Changes to an antibody Fv against a hemerythrin-like protein

The starting design is an antibody Fv modelled against a helical face of a hemerythrin-like domain-containing protein from Sulfuricurvum. Every structure here is computed, as is every judgement about binding, and none has been measured.

Target sequence: MSHLPEALKVGVDSIDQRHEEFYVLYDTLKNATDSEFLEAFDAVVLHTQGHFAEEEADMDSVVYPNKAEHKQEHQKAFDEMNYFREKASSGKLMFAKAYVKDRLGDWFRTHLLNMDSDLARVITLSR

Starting design: VH: QITLKESGPTLVKPTQTLTLTCTFSGFSLSLTLIRDSWIRQPPGKALEWLASILGDDKKKYNPSLKSRLTVTKDTSKNQVVLTMTNMDPVDTATYYCARTNGYGRGYWGQGTLVTVSS VL: DIQMTQSPSSLSTSVGDRVTITCRASQDIYKFLAWYQQKPGKAPKLLIYDASRLYSGVASRFSGSGSGTDFTFTISSLQPEDVATYFCQQNIDMDWTFGQGTKLEIK

The predicted pose of the binder on its target:
């Protein structure tokens, strides 16, 4: 079973829990067979929709200077996921797999360390 | 302030192995999401990607050169090392290291010209 | 292998003119395209990433557009310091490929 690496934890339990859930779903998607791929991708897209909504509610609950930029990165990533999910459903599976393997994983890890860690810091200081 | 600097020999004989080192300032290589890449540019020609290494030590190589390339990192020295075997005069180029993150931010070294000749 | 084809290969124009450079990918790369500026003897400098997003500290006269396979880079009003070679680069995967470059000169 895959676990979110300690280096990727940001120190707010609810945020780290949502990241752990994403990490498990992402690992399943990355390792999916051709027949499993679209269902696994849909699970990631669905989780991400709720994940970003909850995180954006967190942003709204504090004074968070980087809120607008952070929300823009969420929308950008979600649009990308939907684009490649549609490409998978239209038969361009290898194209979608390349995105999942490289771009999505890189984006997730960078996002956690650069933006979600900043949000976690602001939340912690507000308590 | 982030800086990258390439170092290594500037003149290499055919068939020899080239070893180039990229040294980072202002960064830690312990982050699992940082991608470090080697790119070369022959005089007057397009840039060519050679290899990348991620913070989790995952590696990728240009398929046309894969048998000749090895990339490694040394986090204790803040260094990434490229080894390219069996050098040939057509490999004469300026070699760059670069670091990127998932947001498209990129930093390039100044480059080092490597000449391969008898 | 994803081939990147730039047009034109060279361009000579006047200060204040609008400059347009195009880049075509051999297959769909969504918006994962970057534009670089390179001056002689210098490393490439990132100007635009994700097809249209301006990199920090880059002048607003530079812009990019496109998605899929067809991309455009624009300098709205050419300045003397913009004399350089410009490259596009796909980064949809780690097997980066670059356009051959467009050499920009002032008349």

Numbering runs sequentially along each chain, not by an antibody scheme. Binder residues are marked heavy or light, and all others belong to the target.

Light Y30 and light F32 in CDR-L1 lie over target E80 and F84, while light D28 hydrogen-bonds to Y83. In CDR-L2, light D50 and light R53 form salt bridges with K76 and E73, respectively, and CDR-L3 meets F95, D102 and R103. Heavy Y103 in CDR-H3 sits against the region around target W107 and T110. Heavy R35 pairs with D106, and heavy K60 with D102. Each step below makes one change to the incumbent, meaning the best design so far.

1. Heavy R35Q is predicted to weaken binding, so the starting design stays. The arginine in CDR-H1 forms a salt bridge with target D106. Glutamine can hydrogen-bond but has no charge, so losing that attraction is a plausible cause. The variant cannot be placed reliably on the target, which leaves its contacts unknown.

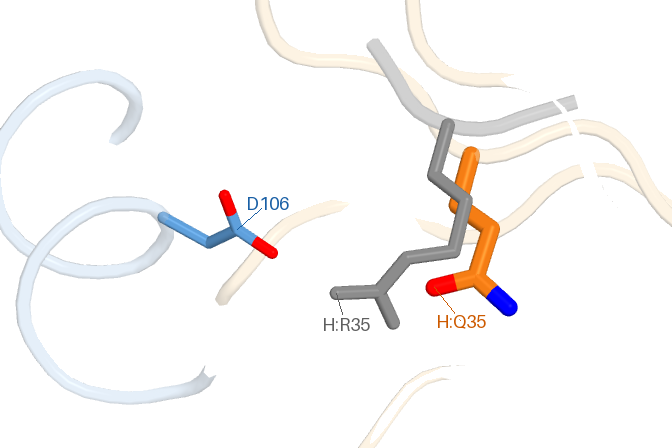
Heavy R35Q beside target D106, with the old side chain in gray, the new one in orange and the target residue in blue. These views use one predicted model apiece and draw its polar contacts as dashes; a bond that most other predictions lack is treated as absent in the text.

2. Light I92F gives a far better predicted binder and becomes the incumbent. Isoleucine at this CDR-L3 position rests against target F95 alone, whereas phenylalanine also reaches F84, A98 and Y99. A broad, flat ring probably covers this largely aromatic patch more fully than a short branched chain can. Elsewhere, light D50 no longer sits close to the similarly charged E80 in this model.

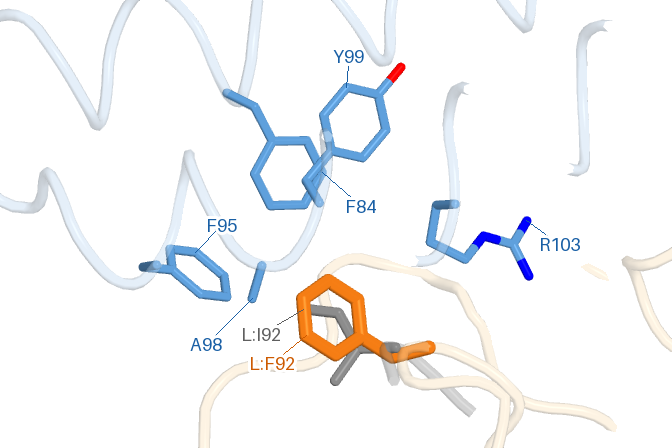
Light I92F with target F84, F95, A98, Y99 and R103.

3. Light Y30F is far inferior by the score and is dropped. The CDR-L1 tyrosine lies against target E80, Y83 and F84, and with phenylalanine no dependable binding arrangement emerges. Only the hydroxyl is removed, which suggests that a polar tip matters here. However, the tyrosine shows no hydrogen bond to the target, so the contacts do not explain the size of the loss.

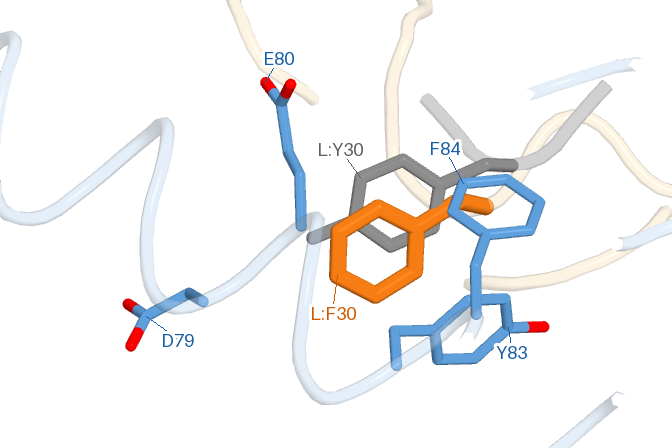
Light Y30F with target D79, E80, Y83 and F84.

4. Heavy Y103F is predicted to be helpful and is carried forward. In the incumbent, this CDR-H3 tyrosine touches target E73 and W107 and hydrogen-bonds to the latter. Phenylalanine gives up the bond but keeps both neighbours and adds T110, H111 and M115, so the ring may settle better without a hydroxyl to accommodate. Heavy I34 now meets D106, and two starting interactions that had lapsed return: the heavy R35 bridge to D106 and the heavy G102 backbone bond to T110.

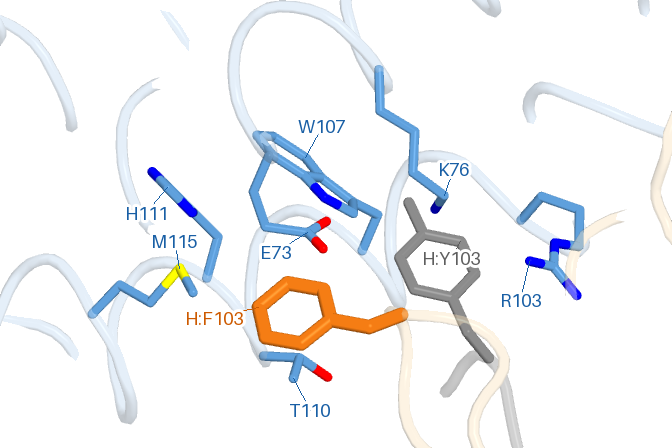
Heavy Y103F among target E73, W107, T110, H111 and M115.

5. Light R53Y makes a poorer predicted binder, and the incumbent stands. The CDR-L2 arginine bridges to target E73, although it also lies near the positive K76. Tyrosine leans on K76 and has no charge to offer E73. The Fv shifts, and heavy I34, heavy R35 and heavy G102 lose their contacts with D106 and T110. The salt bridge seems to be worth more than relief from the neighbouring positive charge.

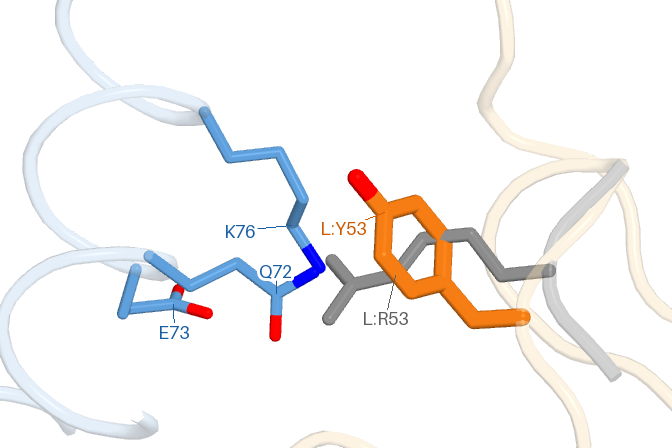
Light R53Y with target Q72, E73 and K76.

6. Light D50T is predicted to weaken binding greatly and is not kept. This CDR-L2 aspartate lies against target K76 and forms a salt bridge with it, though in the current model it is again near the acidic E80. The threonine variant has no trustworthy placement. The likely lesson is that K76 needs a negative partner, even with another acid close by.

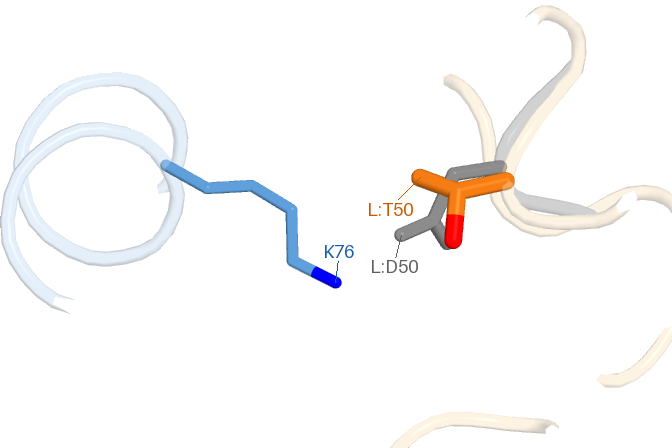
Light D50T beside target K76.

7. Heavy G102I is a much poorer predicted binder, so glycine stays in CDR-H3. The glycine backbone hydrogen-bonds to target T110, while isoleucine contacts D106 instead. Heavy I34 and heavy R35 both lose D106, and heavy F103 trades H111 for R103. Glycine takes little room and allows backbone angles that a branched residue resists, so the added bulk probably forces a less favourable loop arrangement.

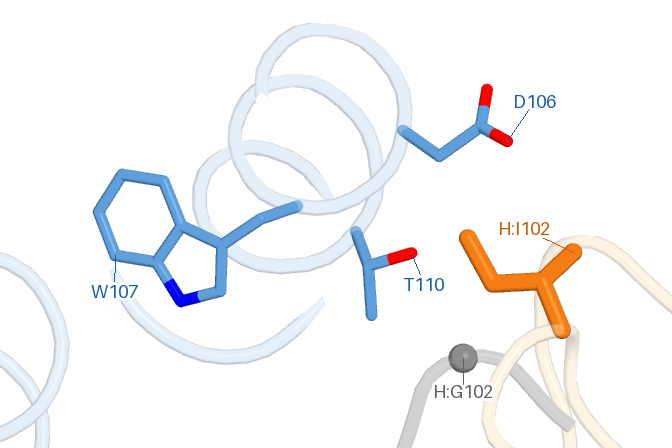
Heavy G102I with target D106, W107 and T110, the old binder laid onto the new pose.

8. Light R53T is inferior to the incumbent by the score and is set aside. The arginine's bridge to target E73 disappears, and threonine finds no lasting contact of its own, presumably because it is too short and uncharged. The heavy chain is affected too: heavy I34 leaves D106, and heavy F103 leaves H111 and M115.

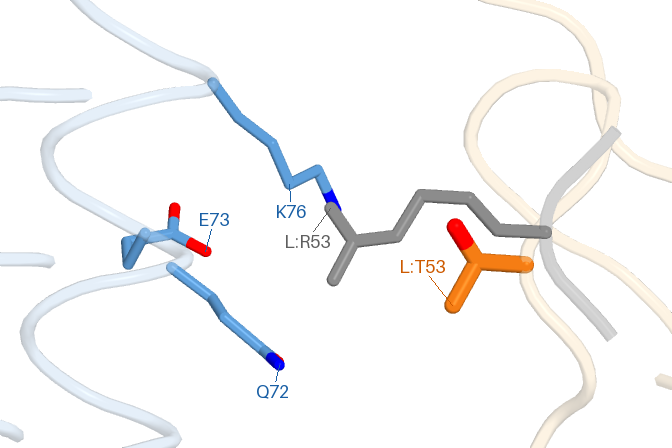
Light R53T with target Q72, E73 and K76.

9. Light D93N is predicted to be harmful and is discarded. The CDR-L3 aspartate only grazes target D102, and asparagine makes no consistent contact, while heavy I34 loses its contact with D106. Removing an acid near another acid might be expected to help, and these sparse contacts do not clearly explain why it hurts.

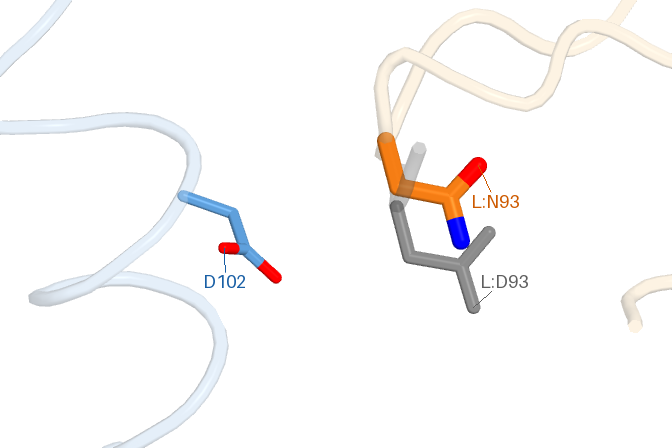
Light D93N beside target D102.

10. Light F92E yields a far poorer predicted binder, so phenylalanine is retained. Its ring sits among target F84, F95, A98 and Y99, whereas the glutamate variant finds no convincing position on the target. Burying a carboxylate among nonpolar side chains means stripping away its water with little in return. Together with step 2, this points to a patch that favours a large hydrophobic partner.

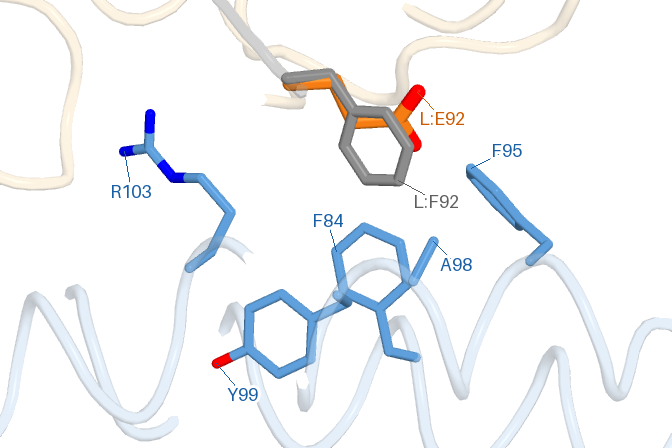
Light F92E with target F84, F95, A98, Y99 and R103, the variant laid onto the earlier design's pose.

11. Light D28E is predicted to weaken binding, leaving the incumbent in place. The CDR-L1 aspartate now hydrogen-bonds to target Y83, touches Y83 and F95, and bridges to K87. Glutamate keeps F95 but loses Y83 and pairs with target K92 instead. The contacts of heavy I34, heavy R35 and heavy G102 with D106 and T110 also go. Since the charge is unchanged, the extra methylene probably carries the carboxylate past its best position.

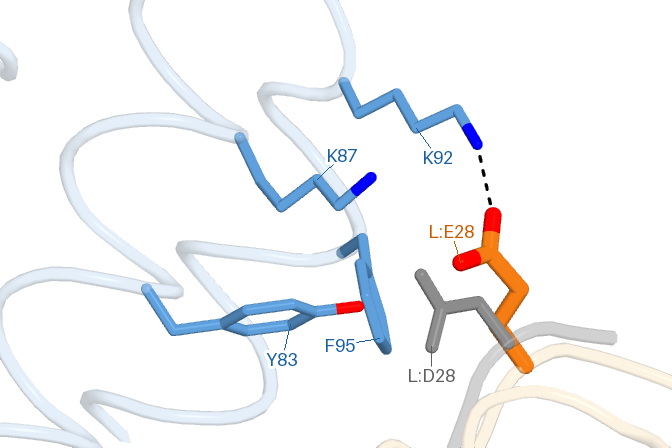
Light D28E with target Y83, K87, K92 and F95.

12. Light R53L is inferior by the score, and arginine stays. Leucine merely brushes target K76 and cannot replace the bridge to E73, while heavy I34 and heavy R35 lose D106. Aromatic, small polar and aliphatic replacements have now all fallen short, which suggests that the charge pair with E73 is what this position contributes.

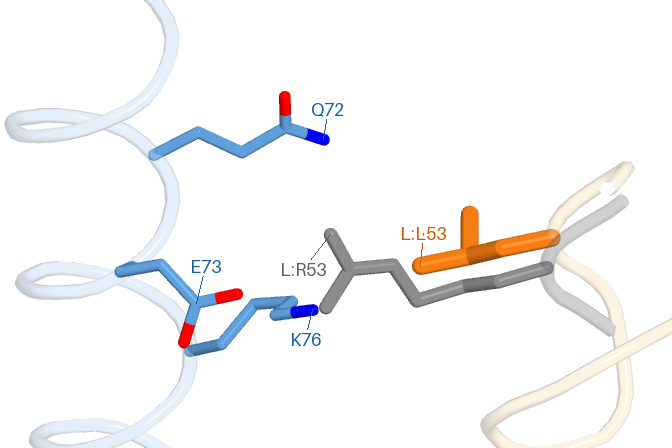
Light R53L with target Q72, E73 and K76.

13. Light M94K is predicted to strengthen binding greatly and gives the new incumbent. Methionine in CDR-L3 hardly reaches target D102, but lysine lies along it and forms a salt bridge with D106. A long, positive side chain seems well matched to these two acids. The heavy chain rearranges as well: heavy I34 and heavy R35 release D106, and heavy G102 loses its bond to T110. In exchange, heavy T32 hydrogen-bonds to N114 and heavy F103 gains R103 and D106, so the benefit may extend beyond the new bridge.

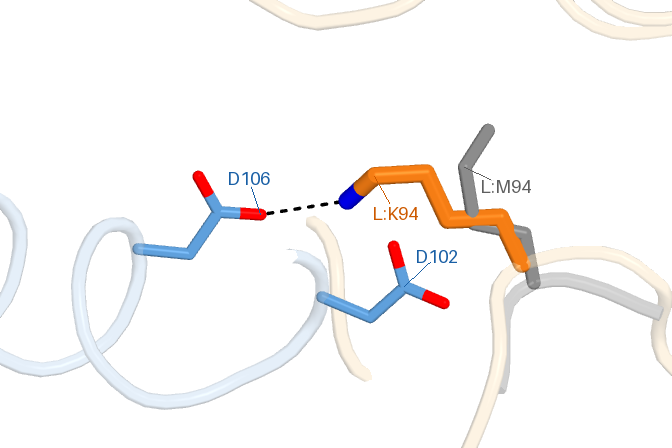
Light M94K with target D102 and D106.

14. Light D93R produces a better predicted binder and is adopted. Where aspartate only skims target D102, arginine forms a salt bridge with it and rests against both it and A98, despite the positive K101 nearby. Light F92 also gains R103, and the light K94 backbone hydrogen-bonds to D102. Asparagine did not help on the earlier incumbent, so the gain probably comes from reach and positive charge more than from removing the acid.

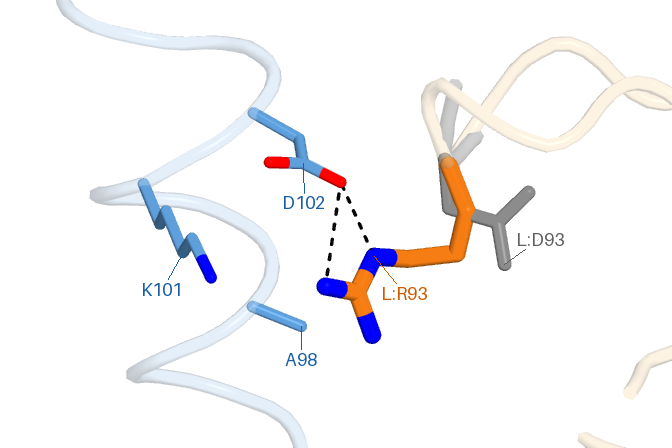
Light D93R with target A98, K101 and D102.

15. Light R93K is predicted to be harmful, so arginine is kept. Lysine has the same charge but makes only glancing contact with target A98 and D102, without the salt bridge, and light F92 loses R103. Charge alone appears insufficient. Arginine's longer side chain and flat guanidinium group may be what lets it lie on A98 while engaging D102.

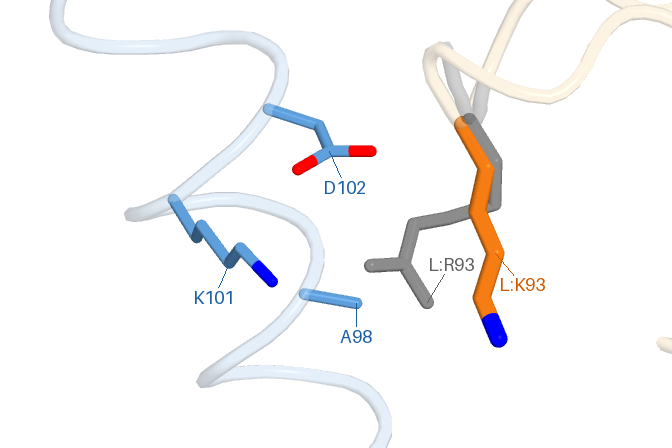
Light R93K with target A98, K101 and D102.

16. Light N91G is far inferior by the score and is rejected. This CDR-L3 asparagine hydrogen-bonds to target R103 through both backbone and side chain, and glycine preserves only the backbone bond. The missing side-chain bond is a likely cause. Glycine may also loosen the loop that presents light F92, light R93 and light K94.

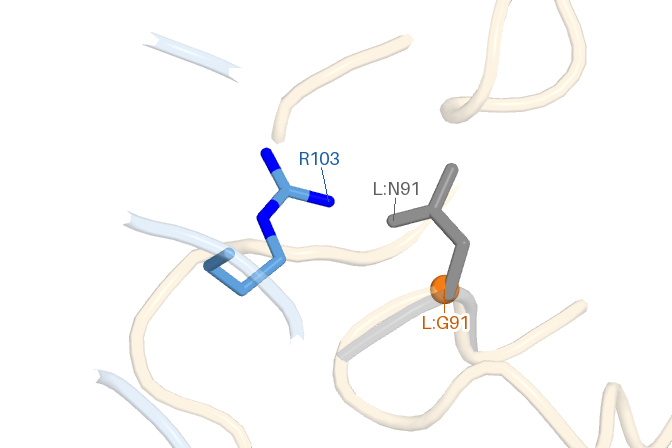
Light N91G beside target R103.

17. Light Y30T is predicted to weaken binding sharply, and the incumbent is unchanged. Tyrosine spans target E80, Y83 and F84, while the threonine variant cannot be positioned with any certainty. Neither a ring without a hydroxyl, in step 3, nor a hydroxyl on a short side chain serves as a substitute. The site may need both, with the hydroxyl held at the end of the ring.

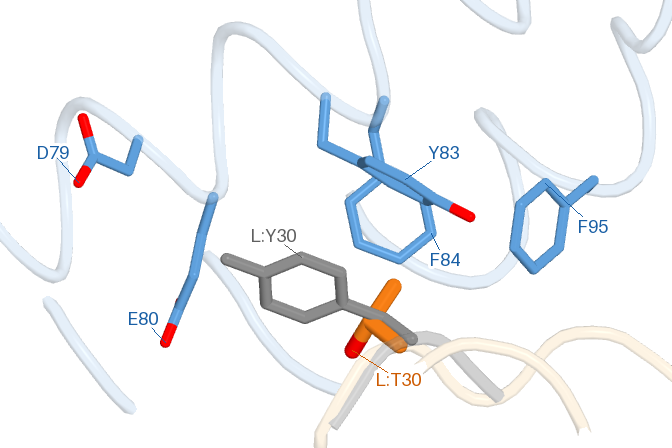
Light Y30T with target D79, E80, Y83, F84 and F95, the variant laid onto the earlier design's pose.

The best design overall combines heavy Y103F with light I92F, light D93R and light M94K. It is a far better predicted binder than the starting design, and its interface is modelled with confidence.

Final design: VH: QITLKESGPTLVKPTQTLTLTCTFSGFSLSLTLIRDSWIRQPPGKALEWLASILGDDKKKYNPSLKSRLTVTKDTSKNQVVLTMTNMDPVDTATYYCARTNGFGRGYWGQGTLVTVSS VL: DIQMTQSPSSLSTSVGDRVTITCRASQDIYKFLAWYQQKPGKAPKLLIYDASRLYSGVASRFSGSGSGTDFTFTISSLQPEDVATYFCQQNFRKDWTFGQGTKLEIK

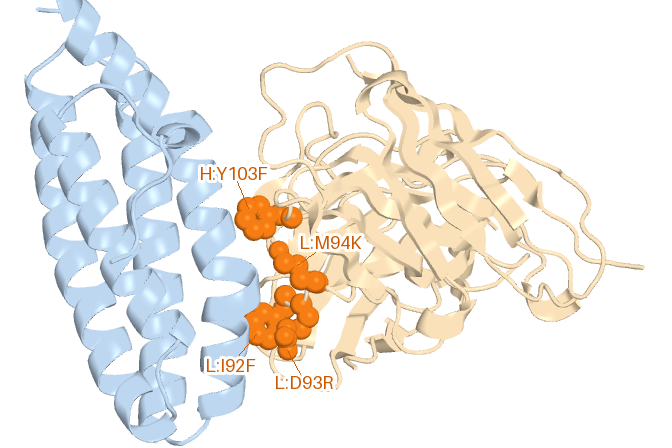
The whole final complex, with the target in pale blue, the binder in pale orange and the side chains that differ from the start as orange spheres.

Against this target, the predictions favour an interface carried largely by the light chain, with the biggest gains in CDR-L3. They favour an aromatic ring at light 92 for the patch formed by target F84, F95, A98 and Y99. Next to it, they favour long positive side chains, with arginine at light 93 for D102 and lysine at light 94 for D106. Light 91 does better as an asparagine that can hydrogen-bond to R103.

Elsewhere, the models prefer tyrosine at light 30, the shorter acid at light 28, and the complementary charges of light D50 and light R53 opposite target K76 and E73. In CDR-H3, they prefer phenylalanine at heavy 103 against W107 and T110, with glycine before it. Light F32, heavy T32 and heavy L33 also contact the target in the final model, but their preferences are untested. Heavy R35 is favoured over glutamine at the start, although its salt bridge is absent from the final interface.

The predictions argue against putting an acid into the aromatic patch, neutralising the CDR-L2 charges, adding bulk at heavy 102, or trimming light 30 or light 91. They also warn against assuming that a conservative swap is safe: tyrosine to phenylalanine is predicted to help at heavy 103 and to do great harm at light 30.